Nanobody design against a fungal PBDC1 homolog

Target sequence: MSLTQQIDPDNVPNYEDMEKQFAVKAVQHMTVYWSILEKLPGSRLRLTRLDDQIFEHFKREFPDFDPAQELDEDAMKSKQGKEKWRKFSMAYEKGDNKIEDYNFGTMLRKSPKTEYGEKETIFAVRMQFYAIEIARNRAGLNDWIYENAQKEQKKS

Starting nanobody sequence: QVQLVESGGGSVQAGGSLRLSCAASGSTFIGYVMGWFRQAPGKEREGVAALISASGSAYYANSVKGRFTVSLDNAKNTVYLQMNSLKPEDTALYYCAAAINPFNLSLSPSSYDYWGQGTQVTVSA

Structure prediction before any mutation:
Amino acid sequence: MSLTQQIDPDNVPNYEDMEKQFAVKAVQHMTVYWSILEKLPGSRLRLTRLDDQIFEHFKREFPDFDPAQELDEDAMKSKQGKEKWRKFSMAYEKGDNKIEDYNFGTMLRKSPKTEYGEKETIFAVRMQFYAIEIARNRAGLNDWIYENAQKEQKKS
Amino acid sequence: QVQLVESGGGSVQAGGSLRLSCAASGSTFIGYVMGWFRQAPGKEREGVAALISASGSAYYANSVKGRFTVSLDNAKNTVYLQMNSLKPEDTALYYCAAAINPFNLSLSPSSYDYWGQGTQVTVSA
């Protein structure tokens, strides 16, 4: 087995363990995120220490993105979309801009208007999640989750 | 900007118990991962316990599993470390820390953005 080929490190021998860990971490991350949004308005929430940098980077690379609209899953999964998101994500792999979980998995709602659900959710990389959810949160598009949870807590 | 203040340290005989408190001000800790760390003289700071504040999920260093418990009180914006069956090797300055990324448990000091000044725990034989 060659360890020095010009192959992406994601092709190392323990990919099956990475895929299992990817899925487990995705469900855990989704569950925690939903719990946070129920307890703190998204517009007041920080997701990383680099939220400002991620937000500006996202607007620069995806200037036509509208956080209020449903995600275009086919565009994101296309060859060009995957390459663009890989480039975006790699900016946070190393150095002063490092984000520890930049390439972990998560679940991402297709629209900010729905809860998580089988048909309303796609599998995503953490940097896709951070870029999109920071934009949704800063636009106030997730605040209804908190407001609904507060109403439910006040019922006797 | 969050400010953290630890309390509850002191001296205890081996086998005893202490409860440390970490009060957070300036922001609710719901959006943070909270950590407990300790540092003995001449040693590196090491992670003891971590807690995802929003979910209550916790992770412990192997050296303290079954003896230490991290918990939270949302109303007081306070995190606790209950330390039971204390041993002399638990003697250290204990720190509370908060990480802005609220999703991932970590016992690595480099994952944490805010730190308290520490509270001393001394366990005599």
């Amino acid at each position: 087995m060659s360890l020095t080929q010009q192959i992406d490190p994601d092709n190392v021998p323990n990919y099956e363990d990475m895929e299992k860990q990817f899925a487990v971490k995705a469900v855990q991350h989704m569950t925690v995120y939903w719990s946070i949004l129920e307890k703190l308005p998204g517009s007041r929430l920080r997701l990383t220490r680099l939220d400002d940098q991620i937000f500006e980077h996202f607007k620069r690379e995806f200037p036509d993105f509208d956080p209020a609209q449903e995600l275009d899953e086919d565009a994101m999964k296309s060859k060009q979309g995957k390459e663009k998101w890989r480039k975006f994500s790699m900016a946070y792999e190393k150095g002063d801009n490092k984000i520890e979980d930049y390439n972990f998995g998560t679940m991402l709602r297709k629209s900010p208007k729905t809860e998580y659900g089988e048909k309303e959710t796609i599998f995503a990389v953490r940097m896709q999640f951070y870029a999109i959810e920071i934009a949704r949160n800063r636009a106030g598009l997730n605040d209804w989750i908190y407001e609904n949870a507060q109403k439910e807590q006040k019922k006797s | 900007q969050v400010q953290l203040v630890e309390s509850g340290g002191g001296s205890v005989q081996a086998g005893g118990s202490l409860r440390l408190s970490c009060a957070a001000s300036g922001s609710t800790f719901i959006g943070y991962v909270m950590g407990w760390f300790r540092q003995a003289p001449g040693k590196e700071r090491e992670g003891v316990a971590a807690l995802i504040s929003a979910s209550g999920s916790a992770y412990y260093a192997n050296s303290v599993k079954g003896r230490f418990t991290v918990s939270l009180d949302n109303a007081k914006n306070t995190v606790y470390l209950q330390m039971n069956s204390l041993k002399p090797e638990d003697t250290a300055l204990y720190y509370c820390a908060a990480a802005i990324n609220p999703f991932n448990l970590s016992l690595s000091p480099s994952s944490y953005d805010y730190w308290g000044q520490g509270t001393q725990v001394t366990v005599s034989a």

The site combines helical target residues (His29, Val32, Tyr33, Ser35, Ile36, Lys39, Arg126, Phe129, Tyr130) with loop residues (Leu40, Leu45 to Arg49, Asp101). Both chains are numbered sequentially, without an antibody numbering scheme. All structures and binding changes here come from a computer model, and none is measured.

At the start, the nanobody's CDR3 places Ile100, Pro102 and Phe103 against the target, while its Asn104 and Tyr114 form hydrogen bonds. Ile30 and Tyr32 in CDR1 and Ala54 in CDR2 also make contact. Mutations are always in the nanobody, and each candidate is made from and compared with the parent, the best design so far.

Candidate 1. Ile100Met/Phe103Leu, both in CDR3, gives a predicted loss. Phe103 lies among target His29, Val32, Tyr33, Leu47, Phe129 and Tyr130. In a shifted pose, leucine gains Ile36 but loses Leu47 and Tyr130, while Met100 keeps target Arg46 and Arg49 but loses Thr48. Leucine may underfill this largely aromatic pocket, though either mutation could be responsible.

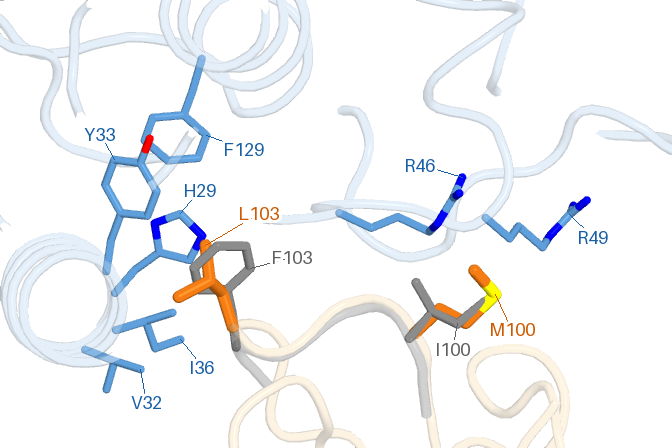
Ile100Met/Phe103Leu, with old side chains gray, new ones orange and target residues, including Tyr33, Arg46 and Phe129, blue. The close-ups each come from a single predicted structure, whose polar contacts are dashed; the text follows the consensus of the predictions, so the two can differ.

Candidate 2. With Ala54Thr in CDR2, the modelled interface deteriorates. Alanine rests on target Ile36 and hydrogen-bonds through its backbone to Ser35 and Lys39. Threonine still touches Ile36 and bonds to Ser35, but loses Lys39. Its hydroxyl may be a poor match for the nonpolar surface of Ile36.

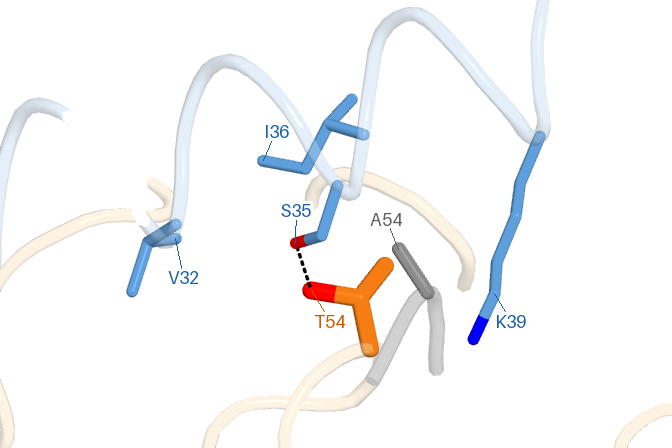
Ala54Thr beside target Ser35, Ile36 and Lys39.

Candidate 3. Leu105Pro in CDR3 is predicted to strengthen binding. Leucine has no lasting target contact, whereas proline lies against target Leu3, near the N-terminus, and the two backbones form a hydrogen bond. Nanobody Tyr59 and Leu107 also reach Leu3. Proline restricts the backbone and may hold the loop in a favorable shape. This becomes the parent.

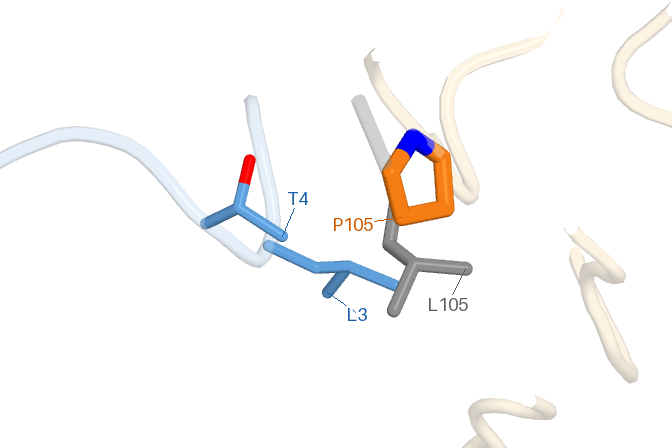
Leu105Pro with target Leu3 and Thr4.

Candidate 4. Pro102Ile in CDR3 produces a large predicted loss. Proline sits against target Ile36 and Leu47, and with isoleucine the model cannot place the nanobody reliably. Both residues are nonpolar, so proline's compact ring or backbone constraint probably matters.

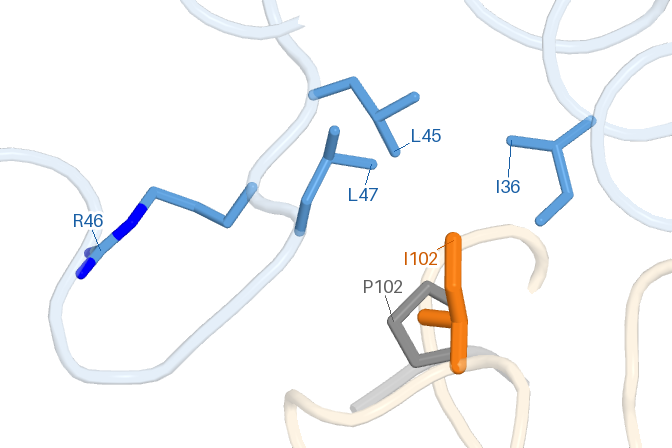
Pro102Ile laid onto the parent's pose, near target Ile36 and Leu47.

Candidate 5. Phe103Ile/Leu107Tyr is predicted to weaken binding greatly. It removes the ring from the aromatic pocket and puts a bulkier CDR3 residue where leucine meets target Leu3. No dependable pose emerges, so the two effects cannot be separated.

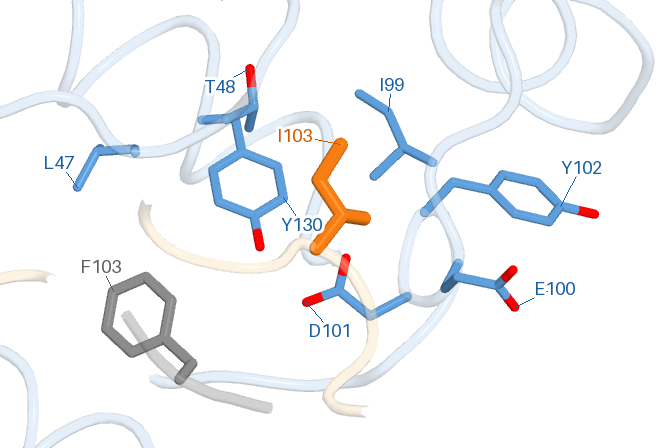
Phe103Ile from this candidate laid onto the parent's pose, near target Leu47, Asp101 and Tyr130.

Candidate 6. For Leu107Asn, the modelled interface deteriorates sharply. The polar amide gives up leucine's contact with target Leu3 and finds no stable replacement. Nanobody Tyr59 and Pro105 also leave Leu3, and its Ser110 loses a backbone hydrogen bond to target Arg49. A hydrophobic residue here may help organize CDR3.

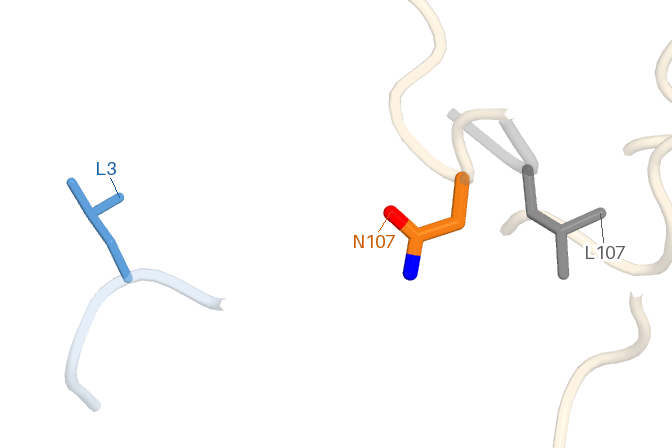
Leu107Asn with target Leu3.

Candidate 7. Tyr59Gln in CDR2 leaves predicted binding about the same, and the parent is kept. Glutamine drops tyrosine's contact with target Leu3. Nanobody Pro105 and Leu107 also leave Leu3, and the Ser110 bond to target Arg49 disappears. These losses closely match those of Leu107Asn, so they alone cannot explain that candidate's decline.

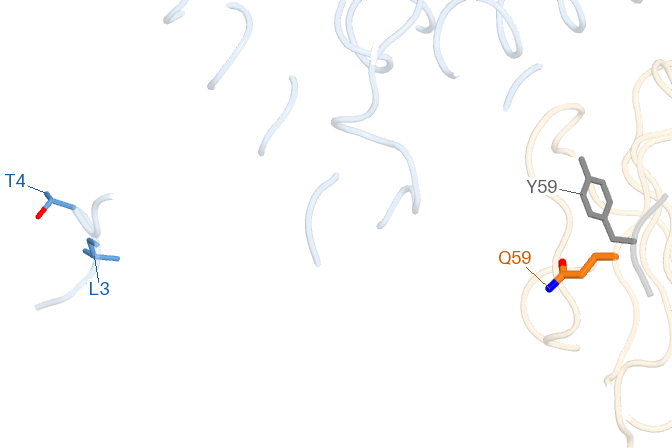
Tyr59Gln with target Leu3 and Thr4.

Candidate 8. Leu107Ile brings a predicted loss. The pose shifts: residue 107 moves from target Leu3 to Met18, and nanobody Tyr59 and Pro105 move from Leu3 to Phe22. Isoleucine is as hydrophobic as leucine but branches nearer the backbone, suggesting that shape also counts here.

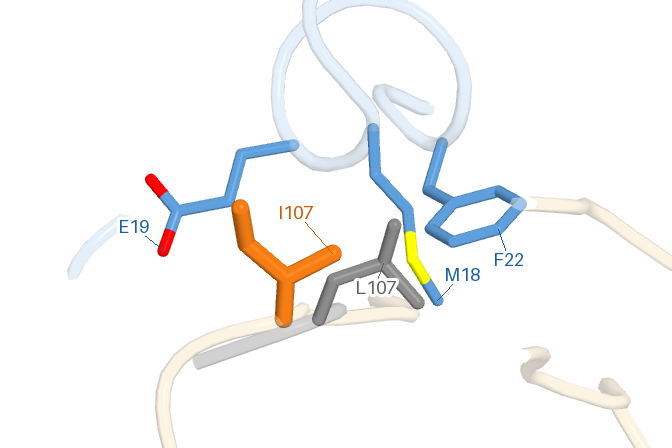
Leu107Ile near target Met18 and Phe22, with the parent laid onto the new pose.

Candidate 9. Ala54Gly is predicted to weaken binding considerably. Glycine retains the backbone hydrogen bonds to target Ser35 and Lys39 but has no methyl group to cover Ile36. Nanobody Leu107 also loses target Leu3, and Ser110 and Ser111 lose their backbone bonds to target Arg49. Lost nonpolar contact and a looser CDR2 are plausible causes.

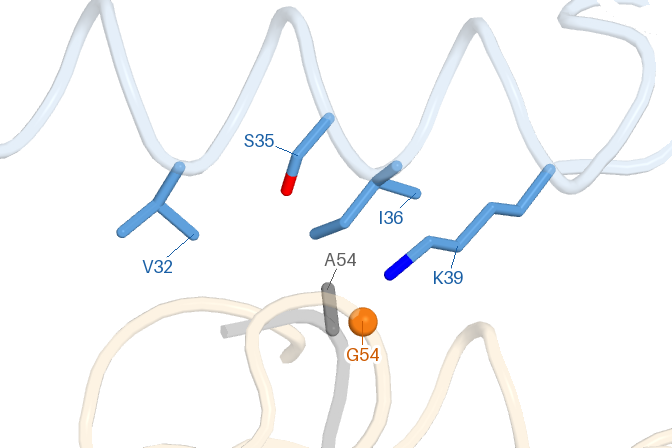
Ala54Gly beside target Ser35, Ile36 and Lys39.

Candidate 10. With Asn101Asp in CDR3, the modelled interface improves. Both side chains only graze target Leu47, so the contacts do not explain the gain. The added negative charge might suit a loop carrying target Arg46 and Arg49, but it forms no salt bridge. The mutation joins Leu105Pro in the parent.

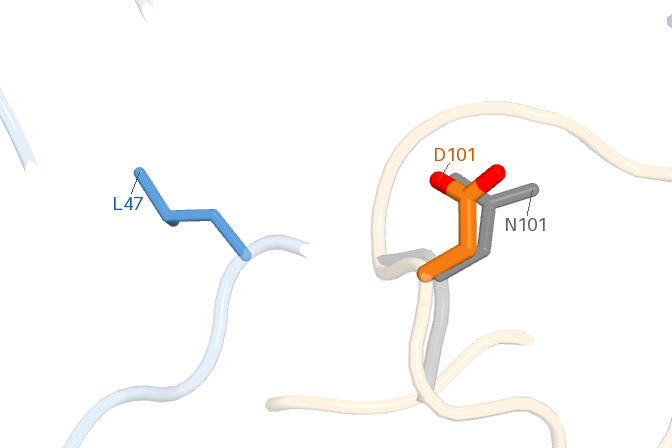
Asn101Asp near target Leu47.

Candidate 11. Phe103Tyr/Tyr114Phe gives a large predicted loss. One mutation adds a hydroxyl in the aromatic pocket, and the other removes one from a CDR3 residue that now only brushes target Arg46. The model settles on no convincing pose. The pocket may not accommodate a hydroxyl, but neither mutation is tested alone.

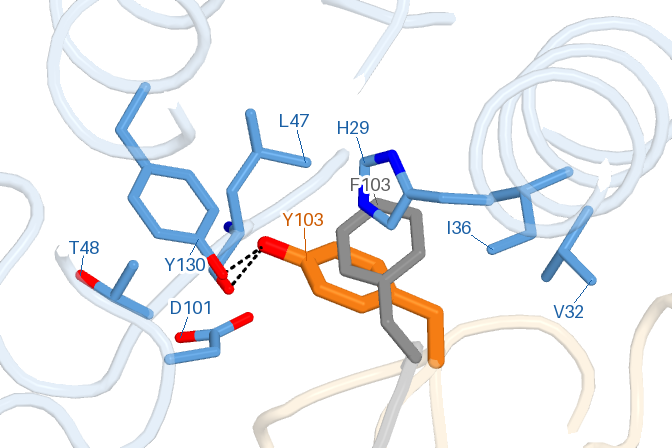
Phe103Tyr from this candidate, with target His29, Val32, Leu47 and Tyr130.

Candidate 12. Ile52Leu in CDR2 makes the modelled interface deteriorate markedly. Isoleucine rests on target Val32, a contact leucine does not maintain. Nanobody Asn104 loses target Asp101, and Pro105 loses its bond to target Leu3 and its contact with Thr4. The nanobody's own Asp101 comes close to the target's Asp101, pairing like charges. Isoleucine's branching may help seat the neighboring CDR3.

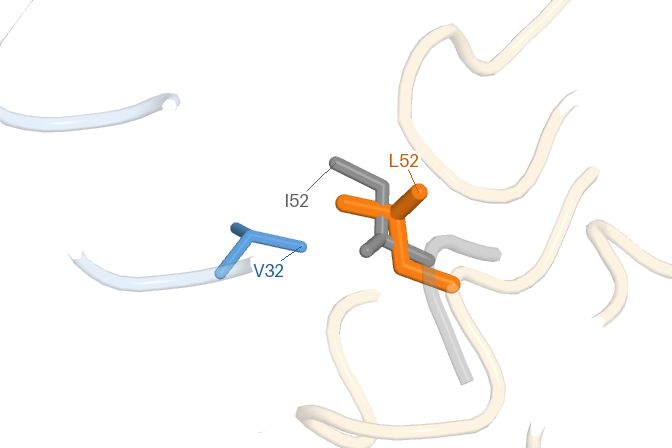
Ile52Leu with target Val32.

Candidate 13. Ile100Val makes no appreciable difference to predicted binding and is not carried forward. Like isoleucine, valine lies against target Arg46 and Arg49, so the extra carbon seems dispensable. Nanobody Pro105 and Leu107 lose contacts with the target's N-terminus at no evident cost.

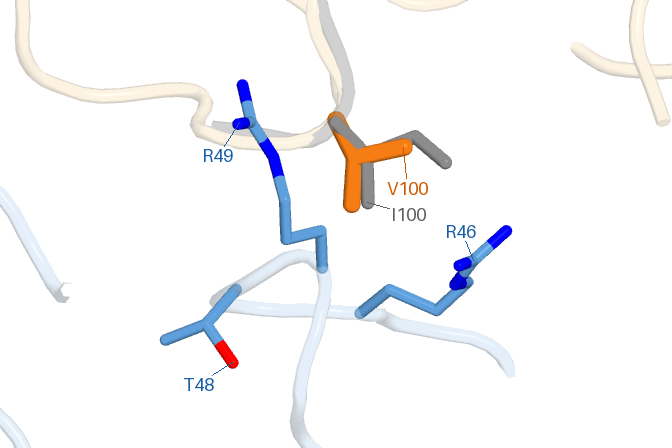
Ile100Val with target Arg46, Thr48 and Arg49.

Candidate 14. A large predicted loss follows Tyr59Arg/Asp101Met. The nanobody adopts a different pose, with residue 59 moving from target Leu3 and Thr4 to Tyr15. Residue 101 leaves the edge of target Leu47 for Trp85, Arg86, Val125 and Gln128. Adding a positive charge and removing a negative one may disfavor the original, arginine-bearing site, though the two contributions are unresolved.

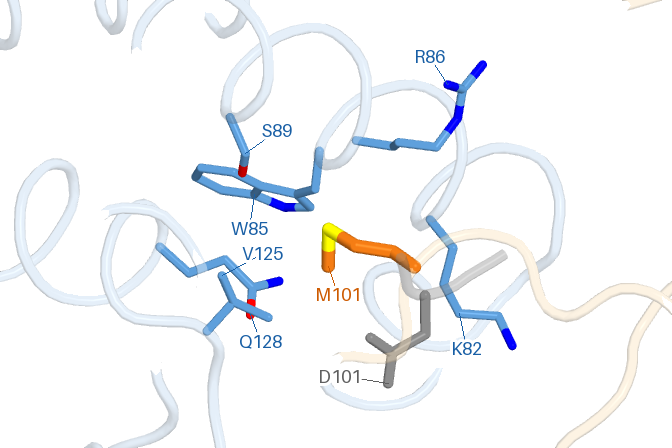
Asp101Met from this candidate near target Trp85, Arg86, Val125 and Gln128, with the parent laid onto the new pose.

Candidate 15. Phe103Ile on its own is predicted to weaken binding greatly. Isoleucine keeps target His29, Val32 and Tyr33 but loses Leu47, Phe129 and Tyr130. Nanobody Ala54, Tyr59 and Asn104 also lose contacts, and the two chains' Asp101 residues draw close. The phenyl ring appears necessary to span the pocket, which could also account for candidate 5.

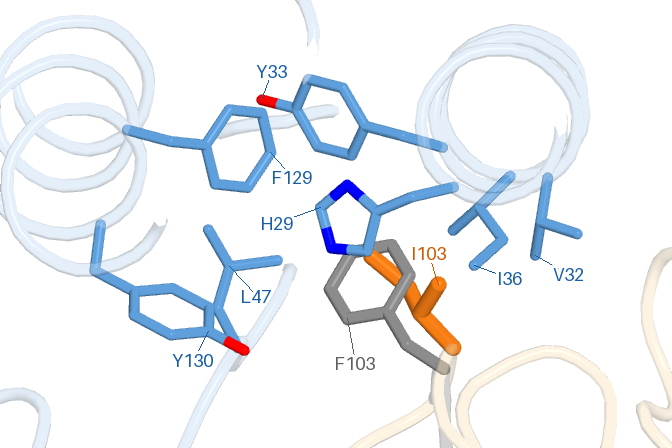
Phe103Ile among target His29, Val32, Tyr33, Leu47, Phe129 and Tyr130.

Candidate 16. Val33Thr/Ala54Val gives a predicted gain. Residue 33, in CDR1, has no persistent target contact in either form. Val54 trades alanine's backbone hydrogen bonds for packing against target Ser35 and Lys39, and stays on Ile36. Nanobody Pro105 and Leu107 lose N-terminal target contacts. Valine resembles threonine without the hydroxyl, so a preference for nonpolar bulk would fit every variant at 54, although Thr33 may contribute indirectly. Both mutations enter the parent.

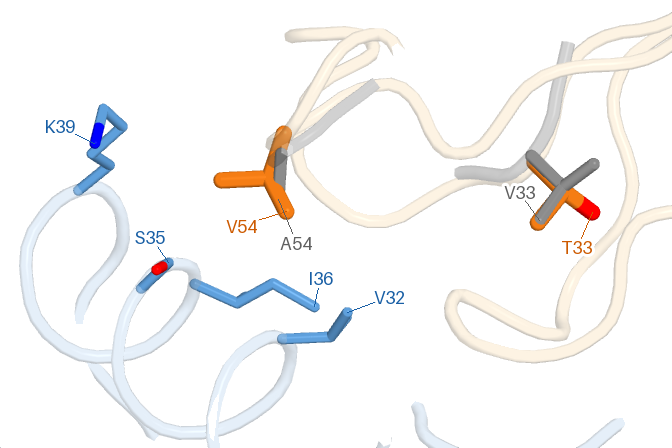
Val33Thr/Ala54Val with target Ser35, Ile36 and Lys39.

Candidate 17. With Gly31Met/Pro102Asn, the modelled interface deteriorates severely. Gly31 in CDR1 lightly touches target Leu40, Leu45 and Arg46, where methionine may be crowded. Asparagine replaces the proline ring against target Ile36 and Leu47 with a polar group. No reliable pose is found, as with Pro102Ile, but either mutation could be the cause.

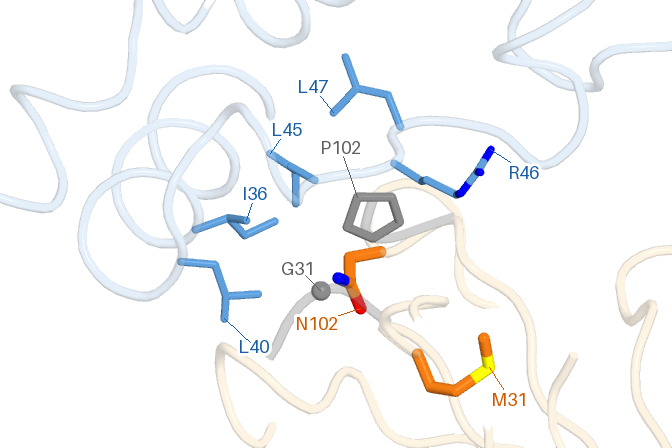
Gly31Met/Pro102Asn with target Ile36, Leu40, Leu45, Arg46 and Leu47.

The best design overall is candidate 16, which carries Val33Thr/Ala54Val/Asn101Asp/Leu105Pro. It shows a large predicted gain over the start, and its interface is modelled with confidence.

Final nanobody sequence: QVQLVESGGGSVQAGGSLRLSCAASGSTFIGYTMGWFRQAPGKEREGVAALISVSGSAYYANSVKGRFTVSLDNAKNTVYLQMNSLKPEDTALYYCAAAIDPFNPSLSPSSYDYWGQGTQVTVSA

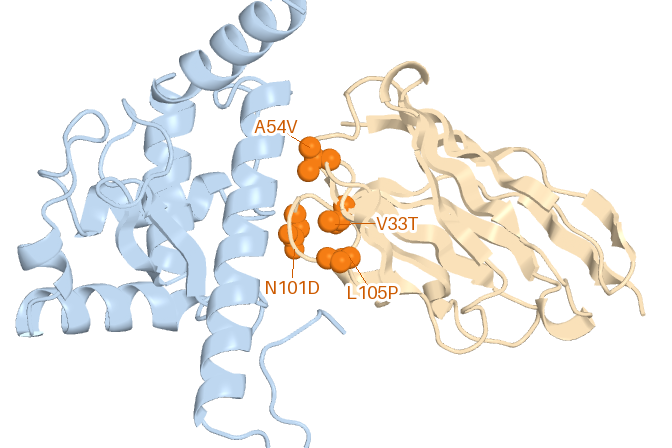
The final complex, with the target pale blue, the nanobody pale orange and side chains that differ from the start as orange spheres.

Against this target, the predictions favor a nonpolar core built on nanobody Phe103, spanning the pocket from target His29 to Tyr130, and Pro102, against target Ile36 and Leu47. Beside it, they favor Ile52 on target Val32 and a small nonpolar residue at 54, with valine best when paired with Thr33. Nanobody Ile30 adds packing on target Ile36 and Lys39.

At the polar rim, isoleucine or valine serves at nanobody position 100, against target Arg46 and Arg49. In the final model, Arg49 also forms a salt bridge with nanobody Asp113 and hydrogen bonds with the Ser110 and Ser111 backbones, while nanobody Asn104 bonds to target Asp101. Within CDR3, the predictions prefer Asp101, Pro105 and Leu107, possibly for charge and loop shape, since contacts with the target's N-terminus can be lost without a predicted penalty.

The modelled results argue against aliphatic residues at 103, replacing Pro102, glycine or threonine at 54, and asparagine at 107. They also caution against exchanging leucine and isoleucine at 52 or 107, where shape appears to matter as well as hydrophobicity.